Client: The target is the lysine N-acyltransferase MbtK, with this sequence: MSFQLTPVDPAADGPLLHSWVTAPRARFWQMQGASQADVVAAYAEIDASPHHDAFLGRVEGEPVFLTERYDPAADPVSQVFEVEPGDIGMHLLVGPTTVPVPGFTLAVMRTVLAWLFDDPVVHRVVVEPDAANTAVHRLNALAGFVVVGEVELPTKRALVSTCTREQFLASLRSSEMTA

The starting minibinder is: MFDELLEKVKRKDTKETRKELLDFLFKESKEDGFKFDKEEVESKIKGAKNKEEFIKVMEEMLEKLIDFNGFIS

Consultant: Every structure and every shift in binding discussed here is a computed prediction, with no measurement to confirm it.

Client: Is Asp67→Leu in the binder a predicted upgrade over the starting design, our first template?

Consultant: No, it's a predicted downgrade. Asp67, on the binder's fourth helix, rests against target Pro102 and hydrogen-bonds to the backbone of target Gly103 and Thr105. Leucine's side chain cannot make such bonds, which probably explains the loss, though the mutant has no reliable docked structure to inspect.

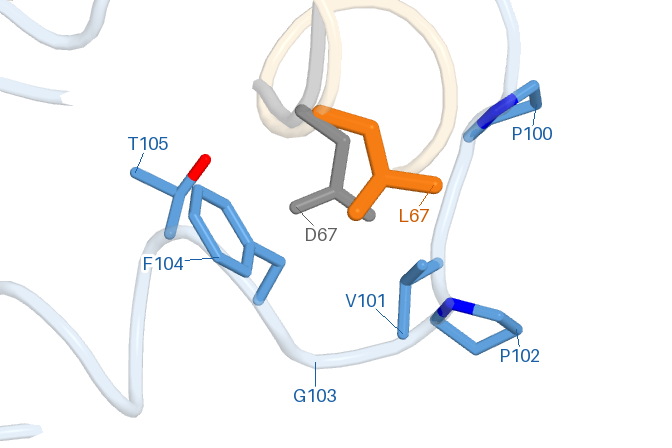
Asp67→Leu beside target Pro102, Gly103 and Thr105, with the old side chain gray, the new one orange and target residues blue. These views use one predicted model apiece and draw its polar contacts as dashes; the text counts only contacts that most of the models share.

Client: How is predicted binding affected by Leu62→Lys?

Consultant: Negatively. Leu62, on the same helix, lies against target Arg138, whose side chain has a nonpolar stem and a charged tip. Lysine probably makes a poorer partner for that stem, and it brings a like charge too. The mutant's placement is uncertain, so its contacts are unknown.

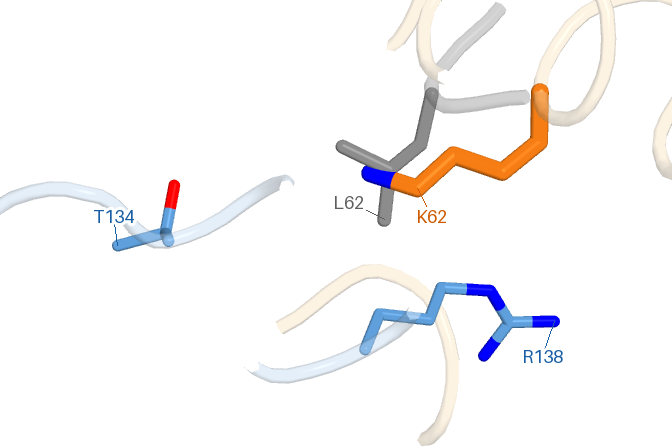
Leu62→Lys with target Thr134 and Arg138.

Client: In the model, does Ile72→Gly tighten or loosen the complex?

Consultant: It tightens the modelled complex greatly, and this mutant becomes the template. Ile72, in the binder's C-terminal tail, packs against target Phe28 and Trp29. Glycine gives that up but keeps the backbone hydrogen bond to Leu92 on a target strand. Meanwhile binder Glu28 gains a salt bridge to target Arg27, binder Glu31 settles against the same arginine, and binder Ser73 leaves target Pro129. My inference is that a slimmer, more flexible tail lets the whole binder seat better.

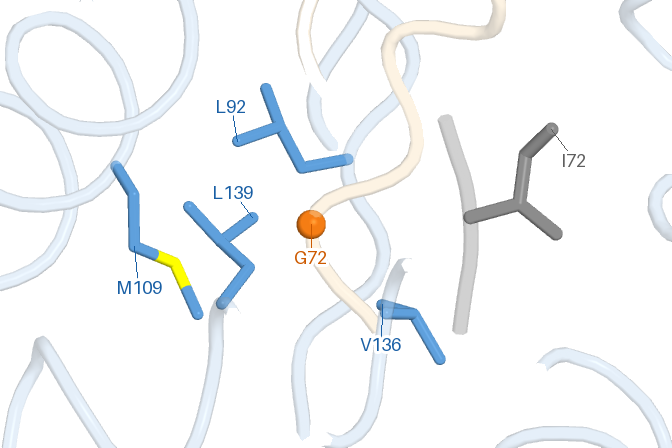
Ile72→Gly, with the old binder laid onto the new pose, near target Leu92, Met109, Val136 and Leu139.

Client: True or false: relative to the new template, Asp3→Asn is expected to favor binding.

Consultant: False; predicted binding is essentially unaffected, so the template stays. Asp3, on the binder's first helix, forms a salt bridge with target Arg138, whereas the neutral asparagine only grazes it. That bridge apparently contributes little.

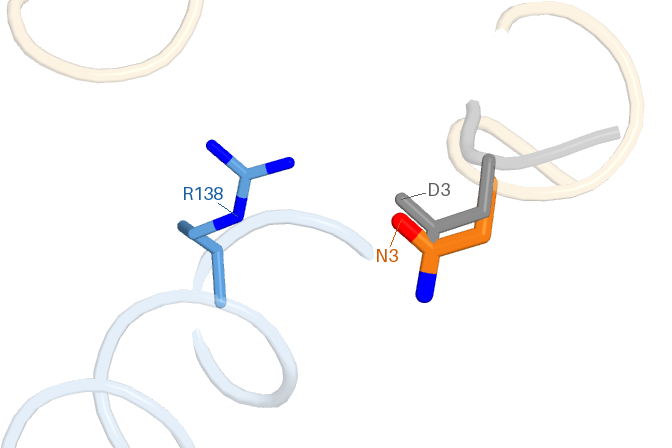
Asp3→Asn with target Arg138.

Client: Is Asp67→Thr an upgrade over the template?

Consultant: No, it's a large predicted downgrade. In this template, Asp67 hydrogen-bonds to the backbone of target Gly103, Phe104 and Thr105, and to the Thr105 side chain. Threonine replaces all that with packing on target Pro100. Binder Glu63 picks up a bond to target Gly103, but binder Phe2, Glu31 and Asn69 each lose a contact. A carboxylate suits the exposed backbone NH groups where a target helix begins, and a single hydroxyl seems no substitute.

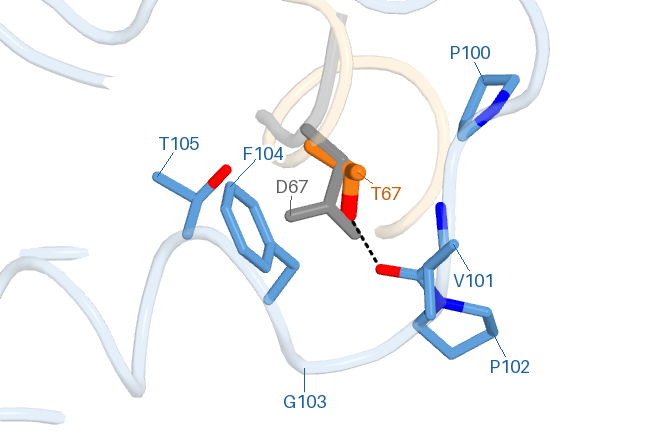
Asp67→Thr beside the target stretch from Pro100 to Thr105.

Client: How is binding affected by Asp32→Tyr?

Consultant: Very negatively, by prediction. Asp32, on the binder's second helix, makes a backbone-to-backbone hydrogen bond with target Arg25 and a salt bridge with target Arg27. Tyrosine removes the charge and adds a bulky ring. Either could matter, and the model cannot place this mutant with confidence.

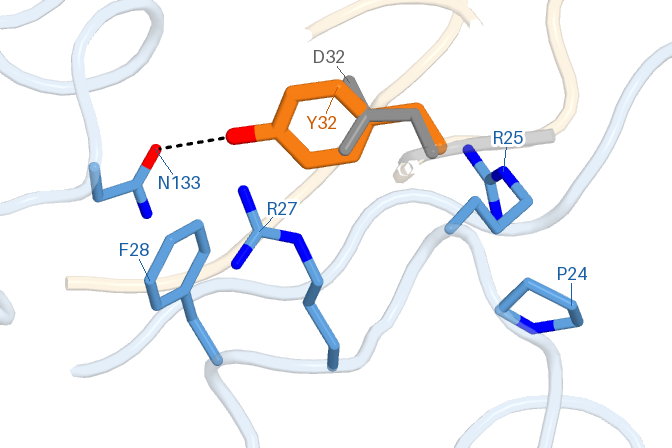
Asp32→Tyr near target Arg25, Arg27 and Phe28.

Client: Does Leu62→Glu tighten or loosen the modelled complex?

Consultant: It loosens the modelled complex severely. Leu62 now packs against both Ala135 and Arg138 on a target helix. Glutamate might in principle pair with the arginine, yet no dependable binding arrangement emerges. With both charges faring badly, the position appears to need nonpolar packing.

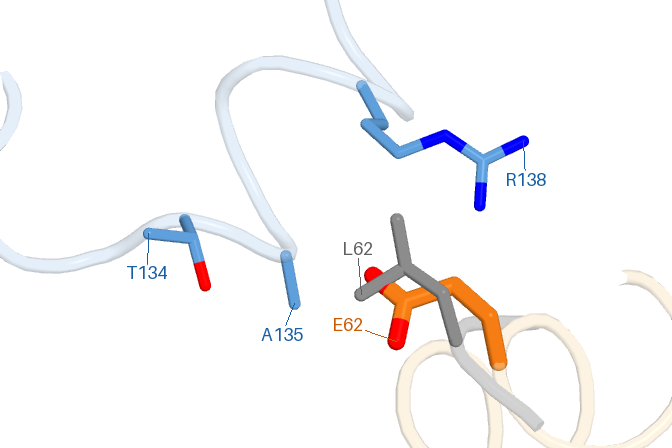
Leu62→Glu with target Thr134, Ala135 and Arg138.

Client: True or false: Leu62→Ile would favor binding over the template.

Consultant: False; it is predicted to disfavor binding. Isoleucine keeps leucine's contact with target Arg138 but loses target Ala135. Binder Phe2 shifts from target Thr134 to Arg138, binder Glu63 meets target Gly103, and the Glu28 salt bridge and Glu31 packing on target Arg27 disappear. Branching closer to the backbone seems to nudge the binder out of position, so shape matters as well as greasiness.

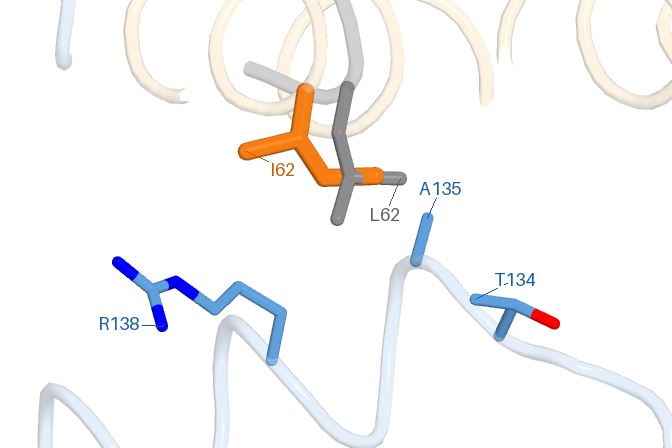
Leu62→Ile with target Thr134, Ala135 and Arg138.

Client: Is Glu31→Val an upgrade?

Consultant: No, the prediction makes it a downgrade. Glu31, on the binder's second helix, both lies along target Arg27 and forms a salt bridge with it. Valine keeps the packing and loses the bridge, which suggests that the charge is a useful part of this contact.

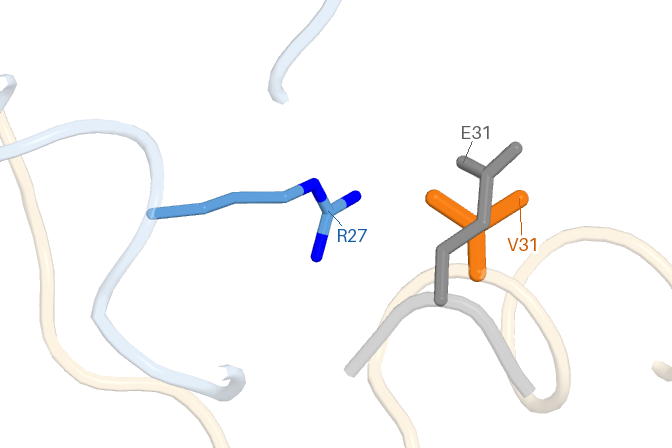
Glu31→Val with target Arg27.

Client: What does Leu65→Tyr do to predicted binding?

Consultant: It weakens it. Leu65, on the binder's fourth helix, only brushes target Ala135, while the larger tyrosine packs against it. Binder Asp32 also gains packing on target Arg25, but binder Asn69 loses its backbone hydrogen bond to that residue. The ring may displace its neighbors, so added contact need not mean a better fit.

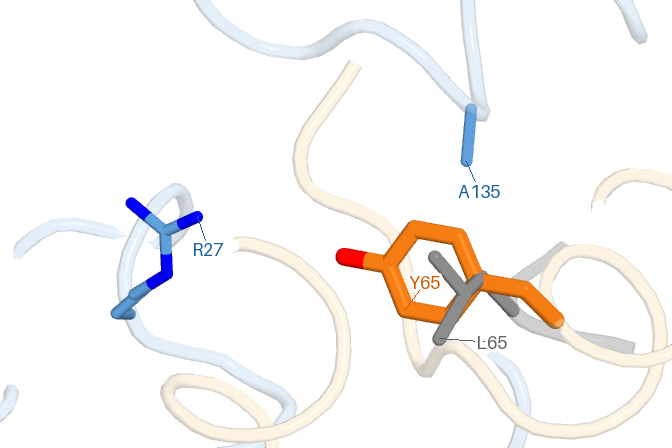
Leu65→Tyr with target Arg27 and Ala135.

Client: In the model, does Asp32→Leu tighten or loosen the complex?

Consultant: It loosens the modelled complex a great deal. Aspartate's backbone bond to target Arg25 and salt bridge to target Arg27 both vanish, and leucine hardly reaches either residue. Binder Asn69 gains a hydrogen bond to target Asn133, while binder Ser73 loses one to the backbone of target Met90. Taken with tyrosine, this suggests that the small acidic side chain anchors this part of the binder.

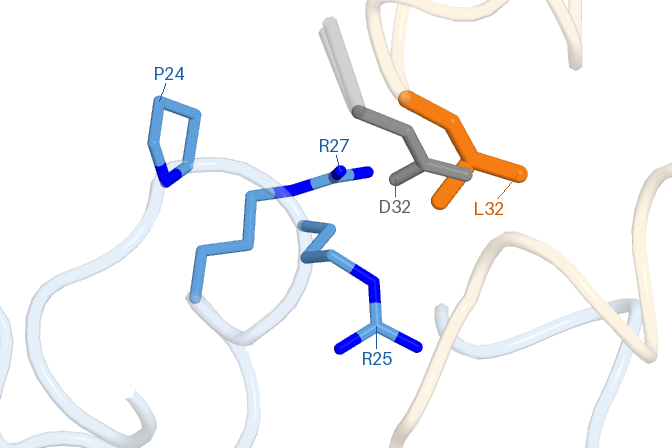
Asp32→Leu with target Pro24, Arg25 and Arg27.

Client: True or false: Phe68→Arg would favor binding.

Consultant: False; the model expects it to disfavor binding. Phe68, near the end of the binder's fourth helix, packs against target Arg25 and bonds to it through its backbone. Arginine keeps that bond but packs on target Pro100 instead, and binder Asn69 loses its own backbone bond to Arg25. An aromatic ring can lie comfortably against an arginine, whereas a second positive charge probably turns away.

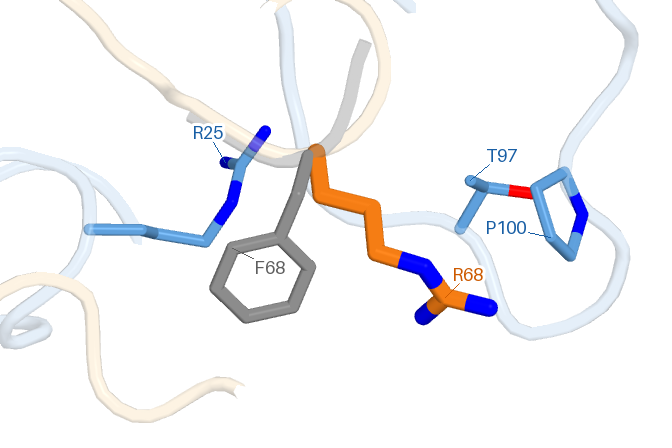
Phe68→Arg with target Arg25, Thr97 and Pro100.

Client: Is Asn69→Gln an upgrade over the template?

Consultant: Yes, it's a predicted upgrade, and it is carried forward with Gly72. Asn69, at the end of the fourth helix, packs on target Arg25 and bonds to it through its backbone. Glutamine gives up the packing, keeps the bond and adds a hydrogen bond to target Asn133. Its extra methylene plausibly gives the amide enough reach for one residue to link two target loops.

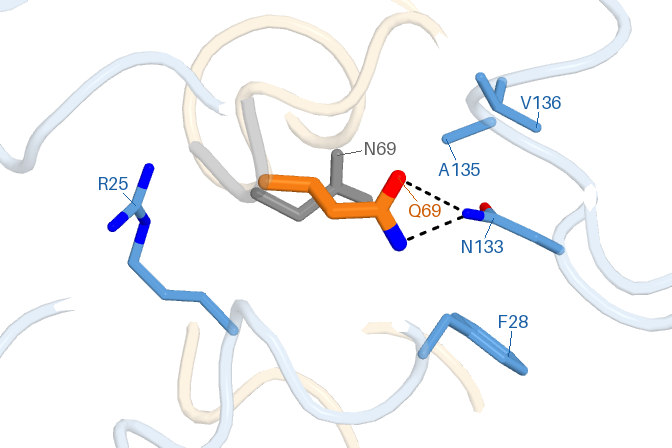
Asn69→Gln near target Arg25, Phe28, Asn133 and Val136.

Client: How is predicted binding affected by Phe71→Gly?

Consultant: Positively, so Gly71 joins Gln69 and Gly72 in the template. Phe71, in the tail, packs against target Ala26, Phe28, Trp29, Leu93 and Val136, while glycine makes only glancing contacts. However, binder Ser73 gains a backbone-to-backbone bond with target Leu92 and packs on target Val136, although binder Asp67 loses contact with target Pro102. Removing the ring may let the tail lie closer along the target strand, though the contacts only partly explain why that outweighs so much lost packing.

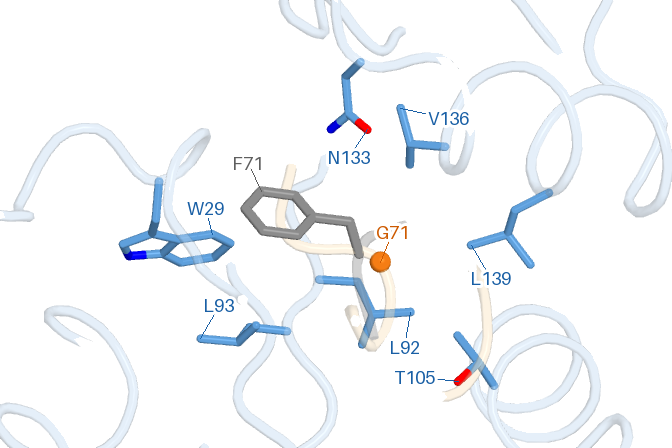
Phe71→Gly among target Trp29, Leu92, Leu93, Asn133 and Val136.

Client: Does Glu63→His tighten or loosen the modelled complex?

Consultant: Neither; predicted binding is about the same, and the template is unchanged. Glu63, on the fourth helix, skims target Pro102 and Gly103, and histidine is just as marginal beside target Arg138 and Leu142. Binder Glu59 gains a salt bridge to Arg138 while binder Leu62 loses its packing on target Ala135, changes that may cancel out.

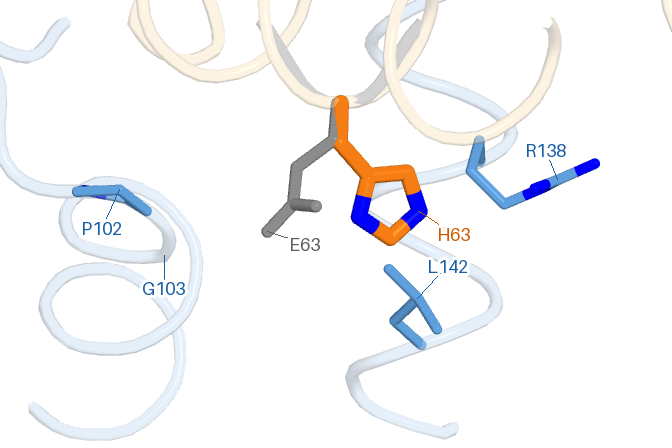
Glu63→His with target Pro102, Gly103, Arg138 and Leu142.

Client: True or false: relative to the template, Glu28→Arg would favor binding.

Consultant: False; it is expected to disfavor binding. Binder Glu28, on the second helix, forms a salt bridge with target Arg27. The mutation puts a positive charge close to that arginine instead, and binder Glu31 stops packing against it. Repulsion replacing attraction is the likely cause.

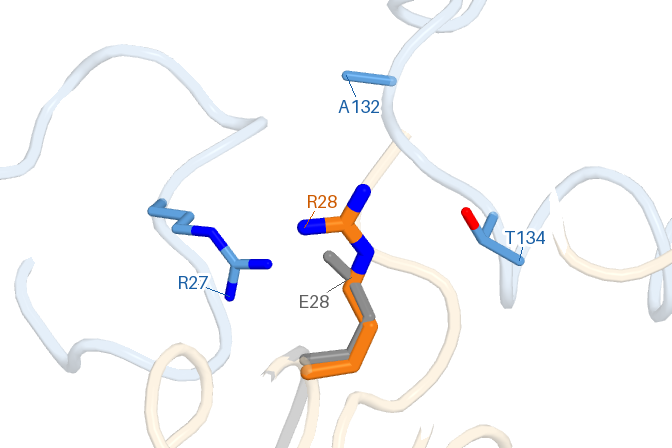
Glu28→Arg with target Arg27, Ala132 and Thr134.

Client: Is Leu62→Pro an upgrade?

Consultant: No, it's a steep predicted downgrade, and the mutant has no trustworthy position on the target. Proline is unlikely to reproduce leucine's packing on target Ala135 and Arg138. It also lacks a backbone NH, so it may distort the fourth helix, which carries much of the interface.

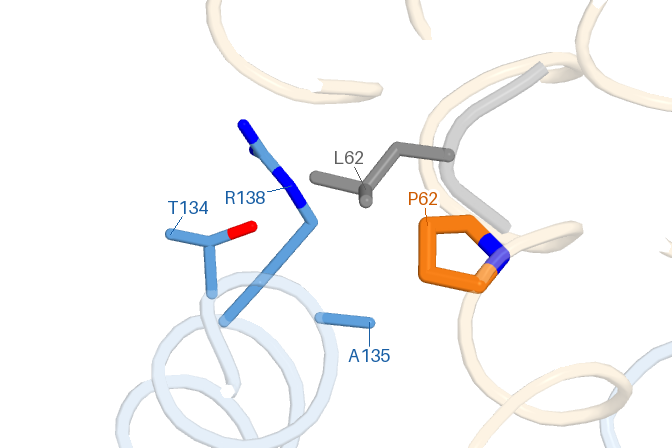
Leu62→Pro with target Thr134, Ala135 and Arg138.

Client: Which design comes out best overall?

Consultant: The one carrying Asn69→Gln/Phe71→Gly/Ile72→Gly, which is predicted to bind far better than the starting design and has a confidently modelled interface. Its sequence is: MFDELLEKVKRKDTKETRKELLDFLFKESKEDGFKFDKEEVESKIKGAKNKEEFIKVMEEMLEKLIDFQGGGS

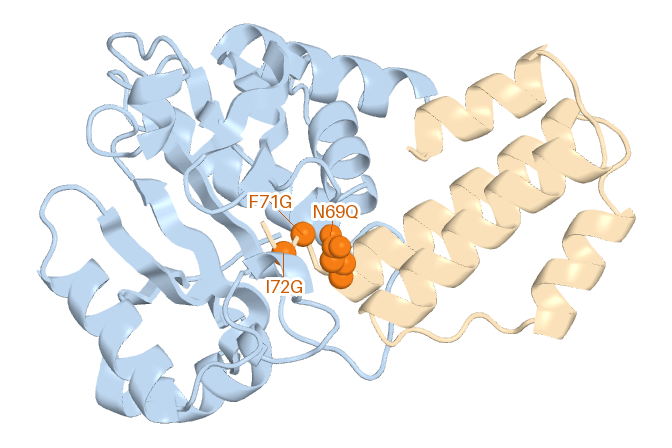
The whole final complex, with the target pale blue, the binder pale orange and the side chains that differ from the start as orange spheres.

Client: So what does this target want from a binder?

Consultant: The predictions favor acidic residues at binder positions 28, 31 and 32, gathered around target Arg27, and an aspartate at 67 to accept hydrogen bonds from the target backbone at Gly103 to Thr105. The two aspartates look especially hard to replace.

Against the target helix bearing Ala135 and Arg138, they favor leucine at 62. Binder Ile66, Phe2 and Phe24 also pack on that helix, though no mutant tests them. Beside target Arg25, they favor phenylalanine at 68 and a glutamine at 69 that can reach target Asn133. In the tail, they favor glycines at 71 and 72, with binder residues 70, 72 and 73 bonding backbone to backbone with target Val94 and Leu92.

Positions 3 and 63 seem tolerant, on the evidence of one mutation each. The predictions argue against positive charge facing target Arg25 or Arg27, removing the acids at 31, 32 or 67, charge, β-branching or proline at 62, a large ring at 65, and bulky side chains at 71 and 72.